User: Which surface of this bacterial four-helix bundle protein does the antibody Fv cover?

Target: MAKNYENLNIWKKSIDFASFIYRTTKNFPREEFYGLVSQIRRAVVSISSNIAEGAGRGSKKEFSRFISIASGSLNEVEGQLHIASNLDYIKKEDFEKVLELIKDRGSMLGGFQKFLKK

Starting Fv: VH: QVQLVQSGAEVKKPGASVKVSCKASGYTFTKYVINWMRQAPGQGLEWMGWISRDFDQITYADKFQGRVTFTLDTSISTAYMELSRLRSDDTAVYYCAREDEDSEPAMAYWGQGTLVTVSS VL: DVVMTQSPLSLPVTLGQPASISCRSSQSALSYSGNNNLHWYLQKPGQSPQLLIYLGSNRASGVPDRFSGSGSGTDFTLKISRVEAEDVGVYYCMQLVGNSFTFGQGTKLEIK

This is the structural model for those sequences.
Amino acid sequence: MAKNYENLNIWKKSIDFASFIYRTTKNFPREEFYGLVSQIRRAVVSISSNIAEGAGRGSKKEFSRFISIASGSLNEVEGQLHIASNLDYIKKEDFEKVLELIKDRGSMLGGFQKFLKK
Amino acid sequence: QVQLVQSGAEVKKPGASVKVSCKASGYTFTKYVINWMRQAPGQGLEWMGWISRDFDQITYADKFQGRVTFTLDTSISTAYMELSRLRSDDTAVYYCAREDEDSEPAMAYWGQGTLVTVSS
Amino acid sequence: DVVMTQSPLSLPVTLGQPASISCRSSQSALSYSGNNNLHWYLQKPGQSPQLLIYLGSNRASGVPDRFSGSGSGTDFTLKISRVEAEDVGVYYCMQLVGNSFTFGQGTKLEIK
């Protein structure tokens, strides 16, 4: 198990992604502050929080379980961004960029989980 | 329980400034938008603007742009509204109000109001 | 600029009778998500305003079911099915457009 989750690429990428999502959702309509903005931001923070929690659990089995939860939170962010795109809160080209970031992070979480299960 | 307790009544001369405080309790102060309104004697409600720490935004109503400033002191859970270059028609009761996430963007919780009287 | 027009501005009502207050806006209150960003407040004599109806038709906590809101877009109505003495006060509609709120002029409800 990693002694310090701050050195994990999956964690670093989740922090960068959270920052990106905070900036992206800042442009959402005012009436979404407690709706979609709050929901997306909670979900994206959960990605990094679960990676850190899993790293602190002291077994690969437990770590893998928290990586699954983190992957679920990533899927939640994706679903919520699809809603935002359908409501025209995000420009089409920016939405396509975000989908690529999600795909990259999803692959990294999956690869790390494979590593834990060896 | 959510509470907003405002500072006491003030009497000011034209040209002065006033700073009204709104002390919040019973919730995570930075999480919710604080709106400011006023009501001149015998008149309707008028929105002045809002401030949010966690959403990192301030909006002033056009009428007050350049004369009003909103600030927060998160260490004491207190919002402030300062109105400068006071005129007699700024005489009003000033209210702070908090939005609620279930009734957003409606203002579910209101302070008791602060009477500001501007007279020569 | 958003203009909110309430009618009537003065509403004398006999106890137990229905009351109806209209609010019309120069701009649609309908958001991208399909919610009407139009709200109703009551200010009883000597009190701070209190929320009655949010998002066009939802009653705030503790508001009696004799109060109802309806309408969409630019035209909204607040109804009281049977007016009680405690309903006396000034009723305001309020709209969010962009980042800005606008109040209607108010409707003073009183018992005749």

Model: It covers a mostly helical patch centred on target F33 and the loop residue Y34, with K26, R30 and E31 supplying charges. Every structure and outcome here is a computed prediction, with no laboratory measurement behind it. Numbering is sequential along each chain, and each candidate is compared with the template, the best design so far.

User: Heavy-chain V33 touches target F33 and hydrogen-bonds to Y34 through its backbone. Heavy-chain Q57 grazes target K26 and F33, and light-chain G98 grazes R30. Would heavy-chain V33->W + heavy-chain Q57->Y + light-chain G98->E make the binder better?

Model: Probably not; it looks worse. No reliable pose emerges. The larger side chains may crowd the interface, but their effects cannot be separated.

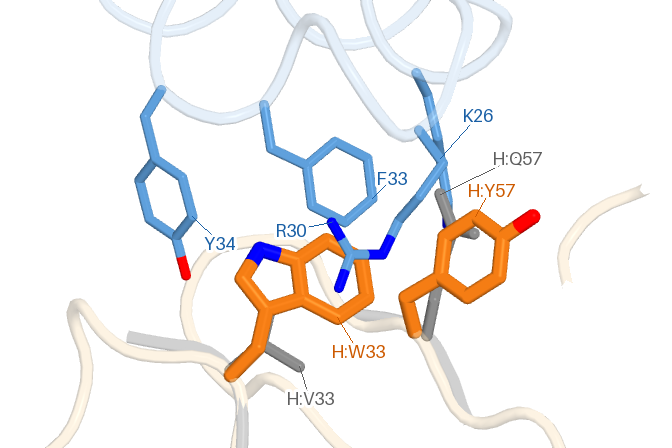
Heavy-chain V33->W + Q57->Y is overlaid on the template's pose, with old side chains gray, new ones orange, and target K26, R30, F33 and Y34 blue. In every panel, a dashed line is a polar contact in that particular model; the discussion ignores those that don't recur across predictions.

User: Heavy-chain F55 rests against target F33, Y34 and V37. Does F55->Y reduce the predicted hold?

Model: Yes, the modelled hold is reduced. The pose is uncertain, though a hydroxyl may suit this largely nonpolar spot poorly.

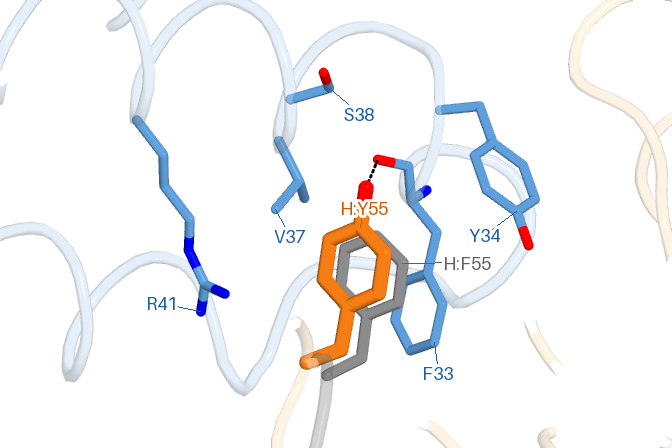
Heavy-chain F55->Y appears with target F33, Y34 and V37.

User: Light-chain N99 brushes target R30. What does N99->D do to predicted affinity?

Model: It leaves computed affinity about the same, so the template stays. Aspartate also only brushes R30, perhaps too loosely for its charge to matter.

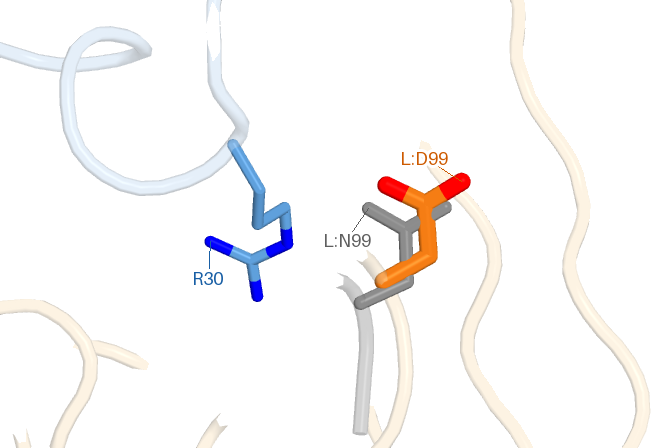
Light-chain N99->D appears with target R30.

User: Heavy-chain E104, in CDR-H3, lies against target Y34 and hydrogen-bonds to its backbone. Does E104->L make a better binder?

Model: No, a worse one is predicted. Its contacts are unclear, but leucine offers neither a hydrogen-bonding side chain nor a charge, which may matter here.

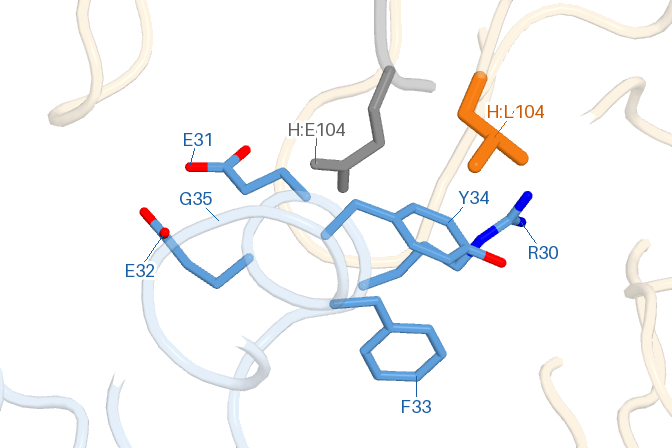
Heavy-chain E104->L is shown with target R30 through G35.

User: Light-chain S31 grazes target E31, and light-chain Y32 contacts P29 and Y89. What would you anticipate from changing them along with that glutamate, in heavy-chain E104->D + light-chain S31->E + light-chain Y32->R?

Model: A decline in predicted binding, with no dependable pose. Added negative charge near target E31 could contribute, although no mutation is isolated.

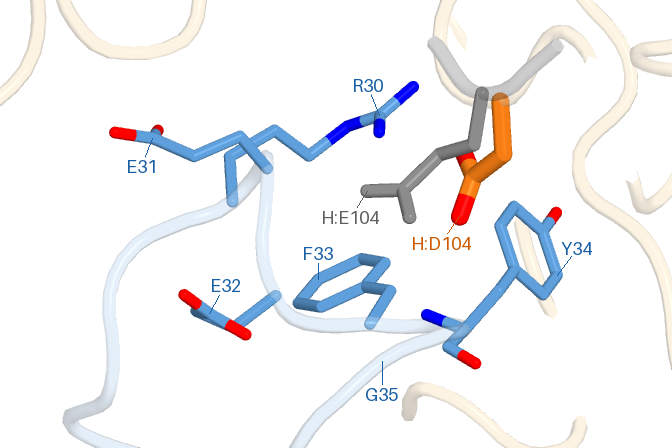
Heavy-chain E104->D is overlaid on the template's pose beside target R30 through G35.

User: Is the interaction likely to be reinforced by heavy-chain E104->K, replacing the same partner of target Y34?

Model: Yes, it is predicted to be reinforced, and this becomes the template. Lysine makes no persistent target contact, so contacts do not explain the gain. Its positive charge may complement nearby target E31 and E32, which neither leucine nor aspartate could do.

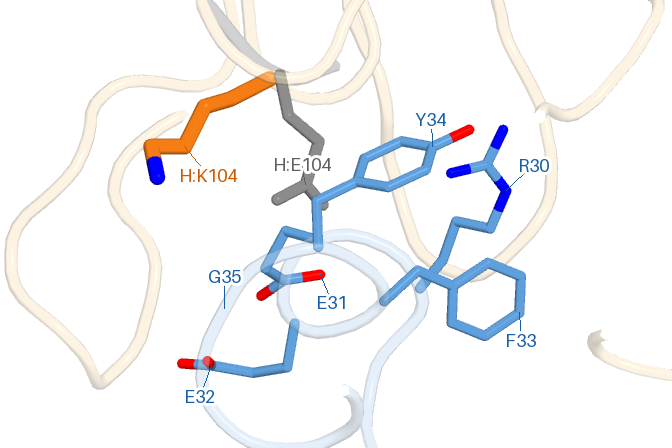
Heavy-chain E104->K is shown with target R30 through G35.

User: Heavy-chain Y32, in CDR-H1, leans on target Y34. Would Y32->V improve the binder?

Model: Probably not; it looks worse. Valine loses that contact, heavy-chain V33 loses target F33 and Y34, and heavy-chain Q57 stops packing against K26. New contacts join heavy-chain K104 to target Y34, light-chain Y32 to I83, and light-chain G98 to R30. The ring may therefore help seat the whole interface.

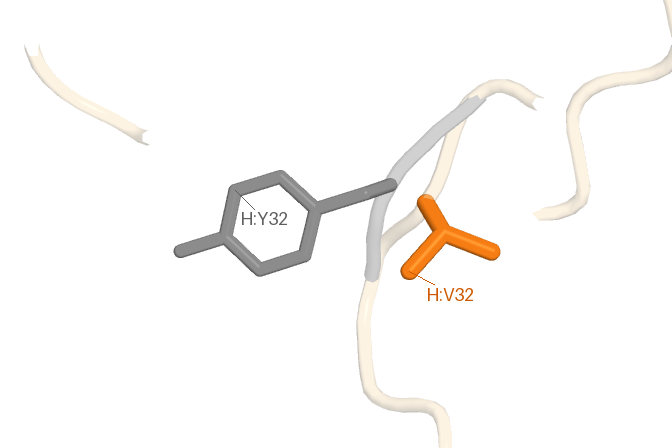
Heavy-chain Y32->V is shown with the template laid onto the new pose.

User: Light-chain N37 only skims target E31. Does N37->S loosen the modelled hold?

Model: No, the predicted hold is essentially unaffected, and the template stays. Serine has no lasting contact, suggesting that the original touch contributes little.

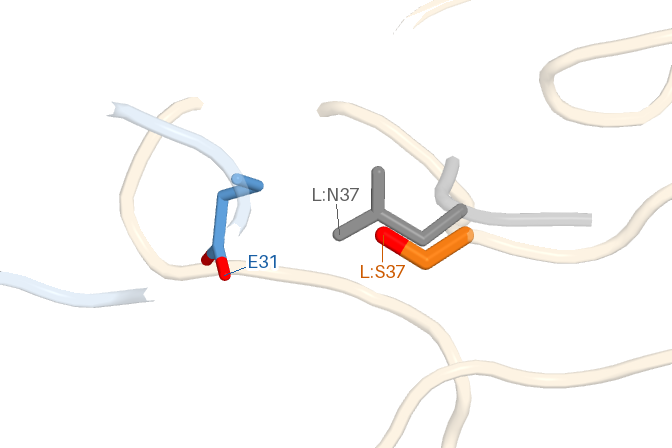
Light-chain N37->S appears with target E31.

User: Heavy-chain V33 now contacts target R30, F33 and Y34, heavy-chain Q57 hydrogen-bonds to the K26 backbone, and light-chain F101 grazes R30. What does heavy-chain V33->F + heavy-chain Q57->F + light-chain F101->Q do to computed affinity?

Model: It reduces predicted affinity sharply, leaving no trustworthy pose. Crowding and the loss of glutamine's hydrogen bond are plausible causes, neither tested alone.

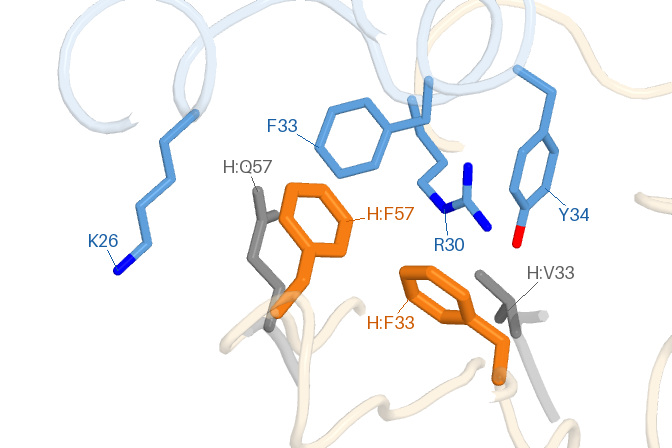
Heavy-chain V33->F + Q57->F appears with target K26, R30, F33 and Y34.

User: Heavy-chain D54, in CDR-H2, just reaches target R41. Does D54->E make this a better binder?

Model: No, the prediction is a worse one. Glutamate finds no stable partner, and heavy-chain D56 loses its backbone hydrogen bond to target K26, although heavy-chain K104 gains contact with Y34. The extra length may disturb the loop.

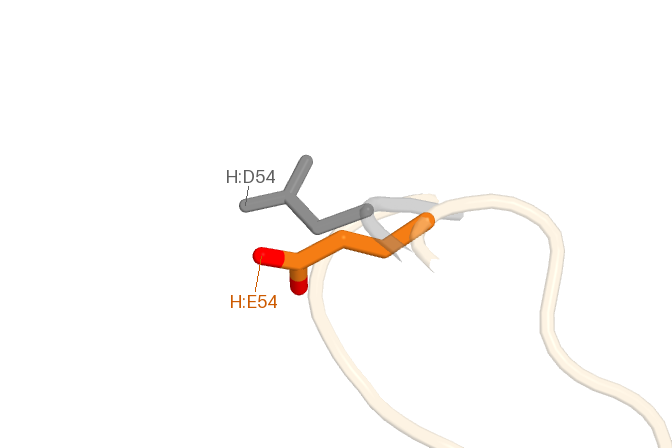
Heavy-chain D54->E is shown with no target residue close enough to draw.

User: Heavy-chain K31 grazes target Y34, heavy-chain Y32 presses against it, and light-chain Y32 contacts Y89. What would you expect from heavy-chain K31->N + heavy-chain Y32->P + light-chain Y32->A?

Model: A large decline in predicted binding. The candidate cannot be placed reliably; removing two contacting rings and adding a proline may unsettle both loops.

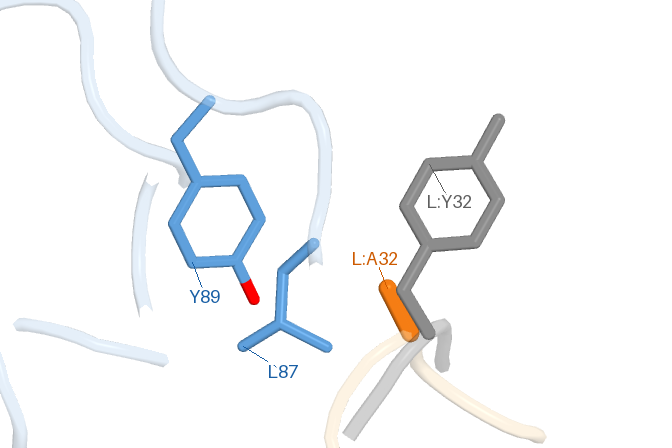
Light-chain Y32->A appears with target L87 and Y89.

User: Heavy-chain F55 still sits against target F33, Y34 and V37. Is F55->Y likely to reinforce the interaction in the current template?

Model: No, it is predicted to undermine it again. Tyrosine keeps F33 and V37 and hydrogen-bonds to the F33 backbone, but loses Y34. That aromatic packing seems worth more than the new bond.

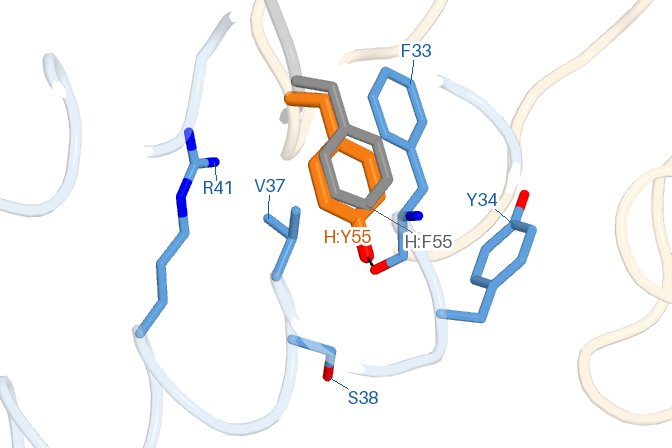
Heavy-chain F55->Y is shown beside target F33, Y34 and V37.

User: Alongside that phenylalanine, heavy-chain W50 contacts target R30 and F33, while heavy-chain D56 forms a salt bridge and backbone hydrogen bond with K26. Would heavy-chain W50->Y + F55->M + D56->E make the binder better?

Model: Probably not; it looks far worse, with no credible pose. Reshaping three CDR-H2 contacts together may spoil both the packing and the salt bridge geometry.

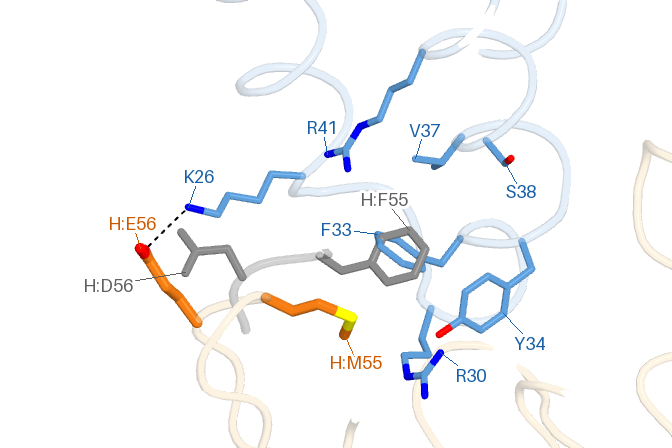
Heavy-chain F55->M + D56->E appears with target K26, F33, Y34 and V37.

User: Light-chain Y32, in CDR-L1, rests on target Y89. Does Y32->P reduce the predicted hold?

Model: No, the modelled hold becomes firmer, and this is the new template. Proline also rests on Y89, so the contacts offer no clear explanation. It may stiffen the loop in a useful shape.

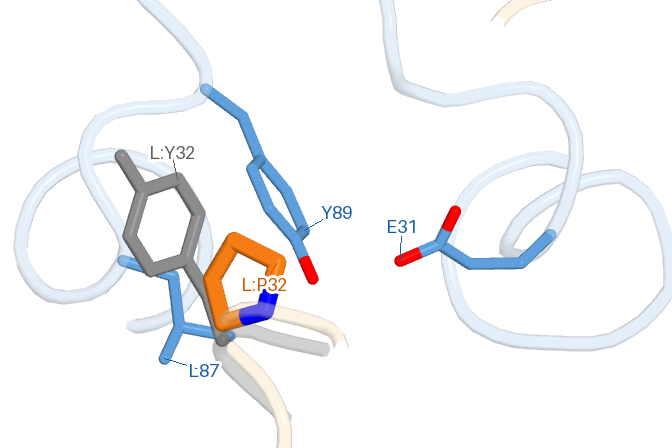
Light-chain Y32->P appears with target E31, L87 and Y89.

User: Heavy-chain P105 lies against target E31, light-chain S31 grazes it, and light-chain N99 grazes R30. What does heavy-chain P105->S + light-chain S31->T + light-chain N99->K do to modelled affinity?

Model: It raises predicted affinity, and all three mutations enter the template. Light-chain T31 now packs against target E31, while heavy-chain S105 and light-chain K99 only brush R30. Threonine's extra methyl may help, but the credit belongs to the combination.

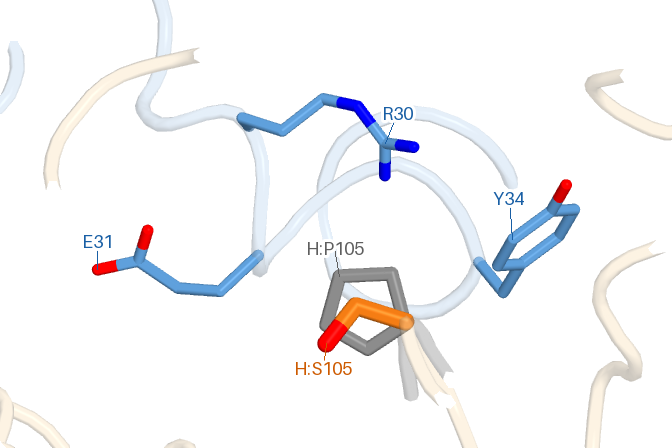
Heavy-chain P105->S appears with target R30, E31 and Y34.

User: Heavy-chain V33 nestles against target R30 and F33, with its backbone bonded to Y34. Does V33->I make a better binder?

Model: No, a worse one is predicted. Isoleucine keeps F33 and the hydrogen bond but trades R30 packing for Y34, while heavy-chain Q57 gains contact with target F33. The space seems sized for valine, consistent with the poorer combinations containing tryptophan or phenylalanine here.

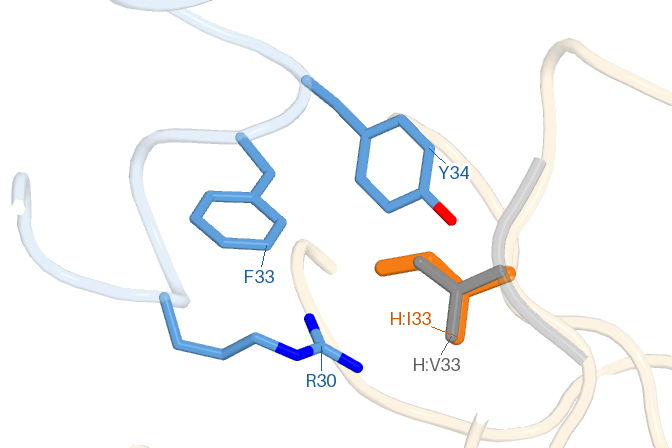
Heavy-chain V33->I appears with target R30, F33 and Y34.

User: Heavy-chain F55 covers target F33, Y34 and V37. Heavy-chain E99 forms a salt bridge with target R30 and hydrogen-bonds to Y34, and light-chain L96 contacts R30 and E31. What would you anticipate from heavy-chain F55->L + heavy-chain E99->Q + light-chain L96->P?

Model: A steep decline in predicted binding. The new contacts are uncertain, but losing a ring, a charge and leucine's bulk together probably strips support from the centre of the site.

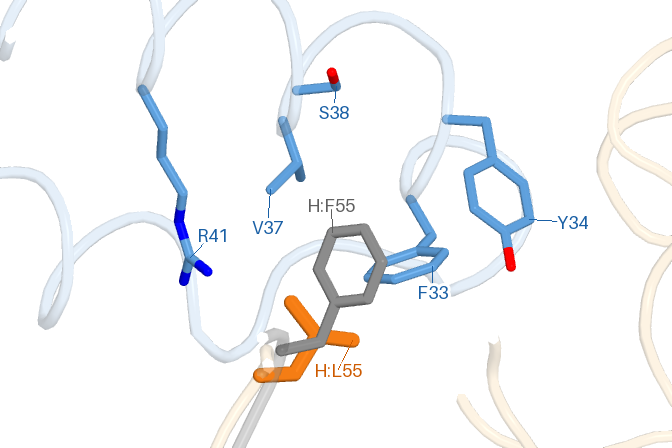
Heavy-chain F55->L appears with target F33, Y34 and V37.

User: Which design comes out best, and what does this target want?

Model: The best carries heavy-chain E104->K + P105->S and light-chain S31->T + Y32->P + N99->K. It is predicted to be far better than the start, with moderate confidence in its interface.

Its sequence is: VH: QVQLVQSGAEVKKPGASVKVSCKASGYTFTKYVINWMRQAPGQGLEWMGWISRDFDQITYADKFQGRVTFTLDTSISTAYMELSRLRSDDTAVYYCAREDEDSKSAMAYWGQGTLVTVSS VL: DVVMTQSPLSLPVTLGQPASISCRSSQSALTPSGNNNLHWYLQKPGQSPQLLIYLGSNRASGVPDRFSGSGSGTDFTLKISRVEAEDVGVYYCMQLVGKSFTFGQGTKLEIK

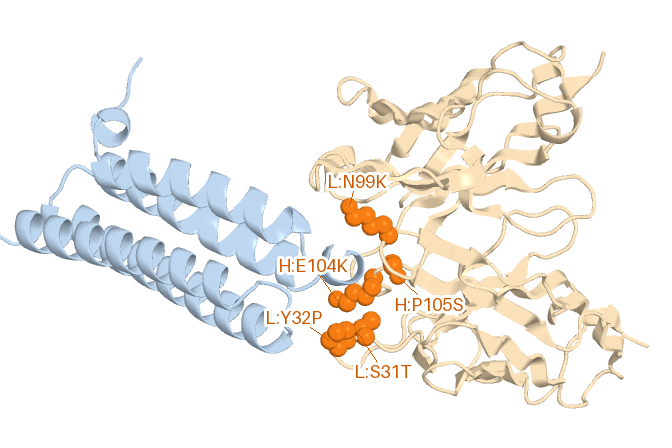
The final complex shows the target in pale blue and the binder in pale orange, with side chains that differ from the start as orange spheres.

The predictions favor aromatic heavy-chain Y32, W50 and F55 around target F33 and Y34, together with a compact heavy-chain V33. They keep acidic partners for the target's basic residues, heavy-chain E99 for R30 and heavy-chain D56 for K26, with heavy-chain Q57 bonding to the K26 backbone. Light-chain L96 supplies packing against target R30 and E31, joined at E31 by light-chain T31.

The gains come around this core, from lysine at heavy-chain 104, proline at light-chain 32 and the combined heavy-chain S105, light-chain T31 and light-chain K99. The predictions disfavor enlarging heavy-chain V33, adding a hydroxyl to heavy-chain F55, lengthening heavy-chain D54, trading heavy-chain Y32 for valine, placing leucine at heavy-chain 104, and replacing several core contacts at once.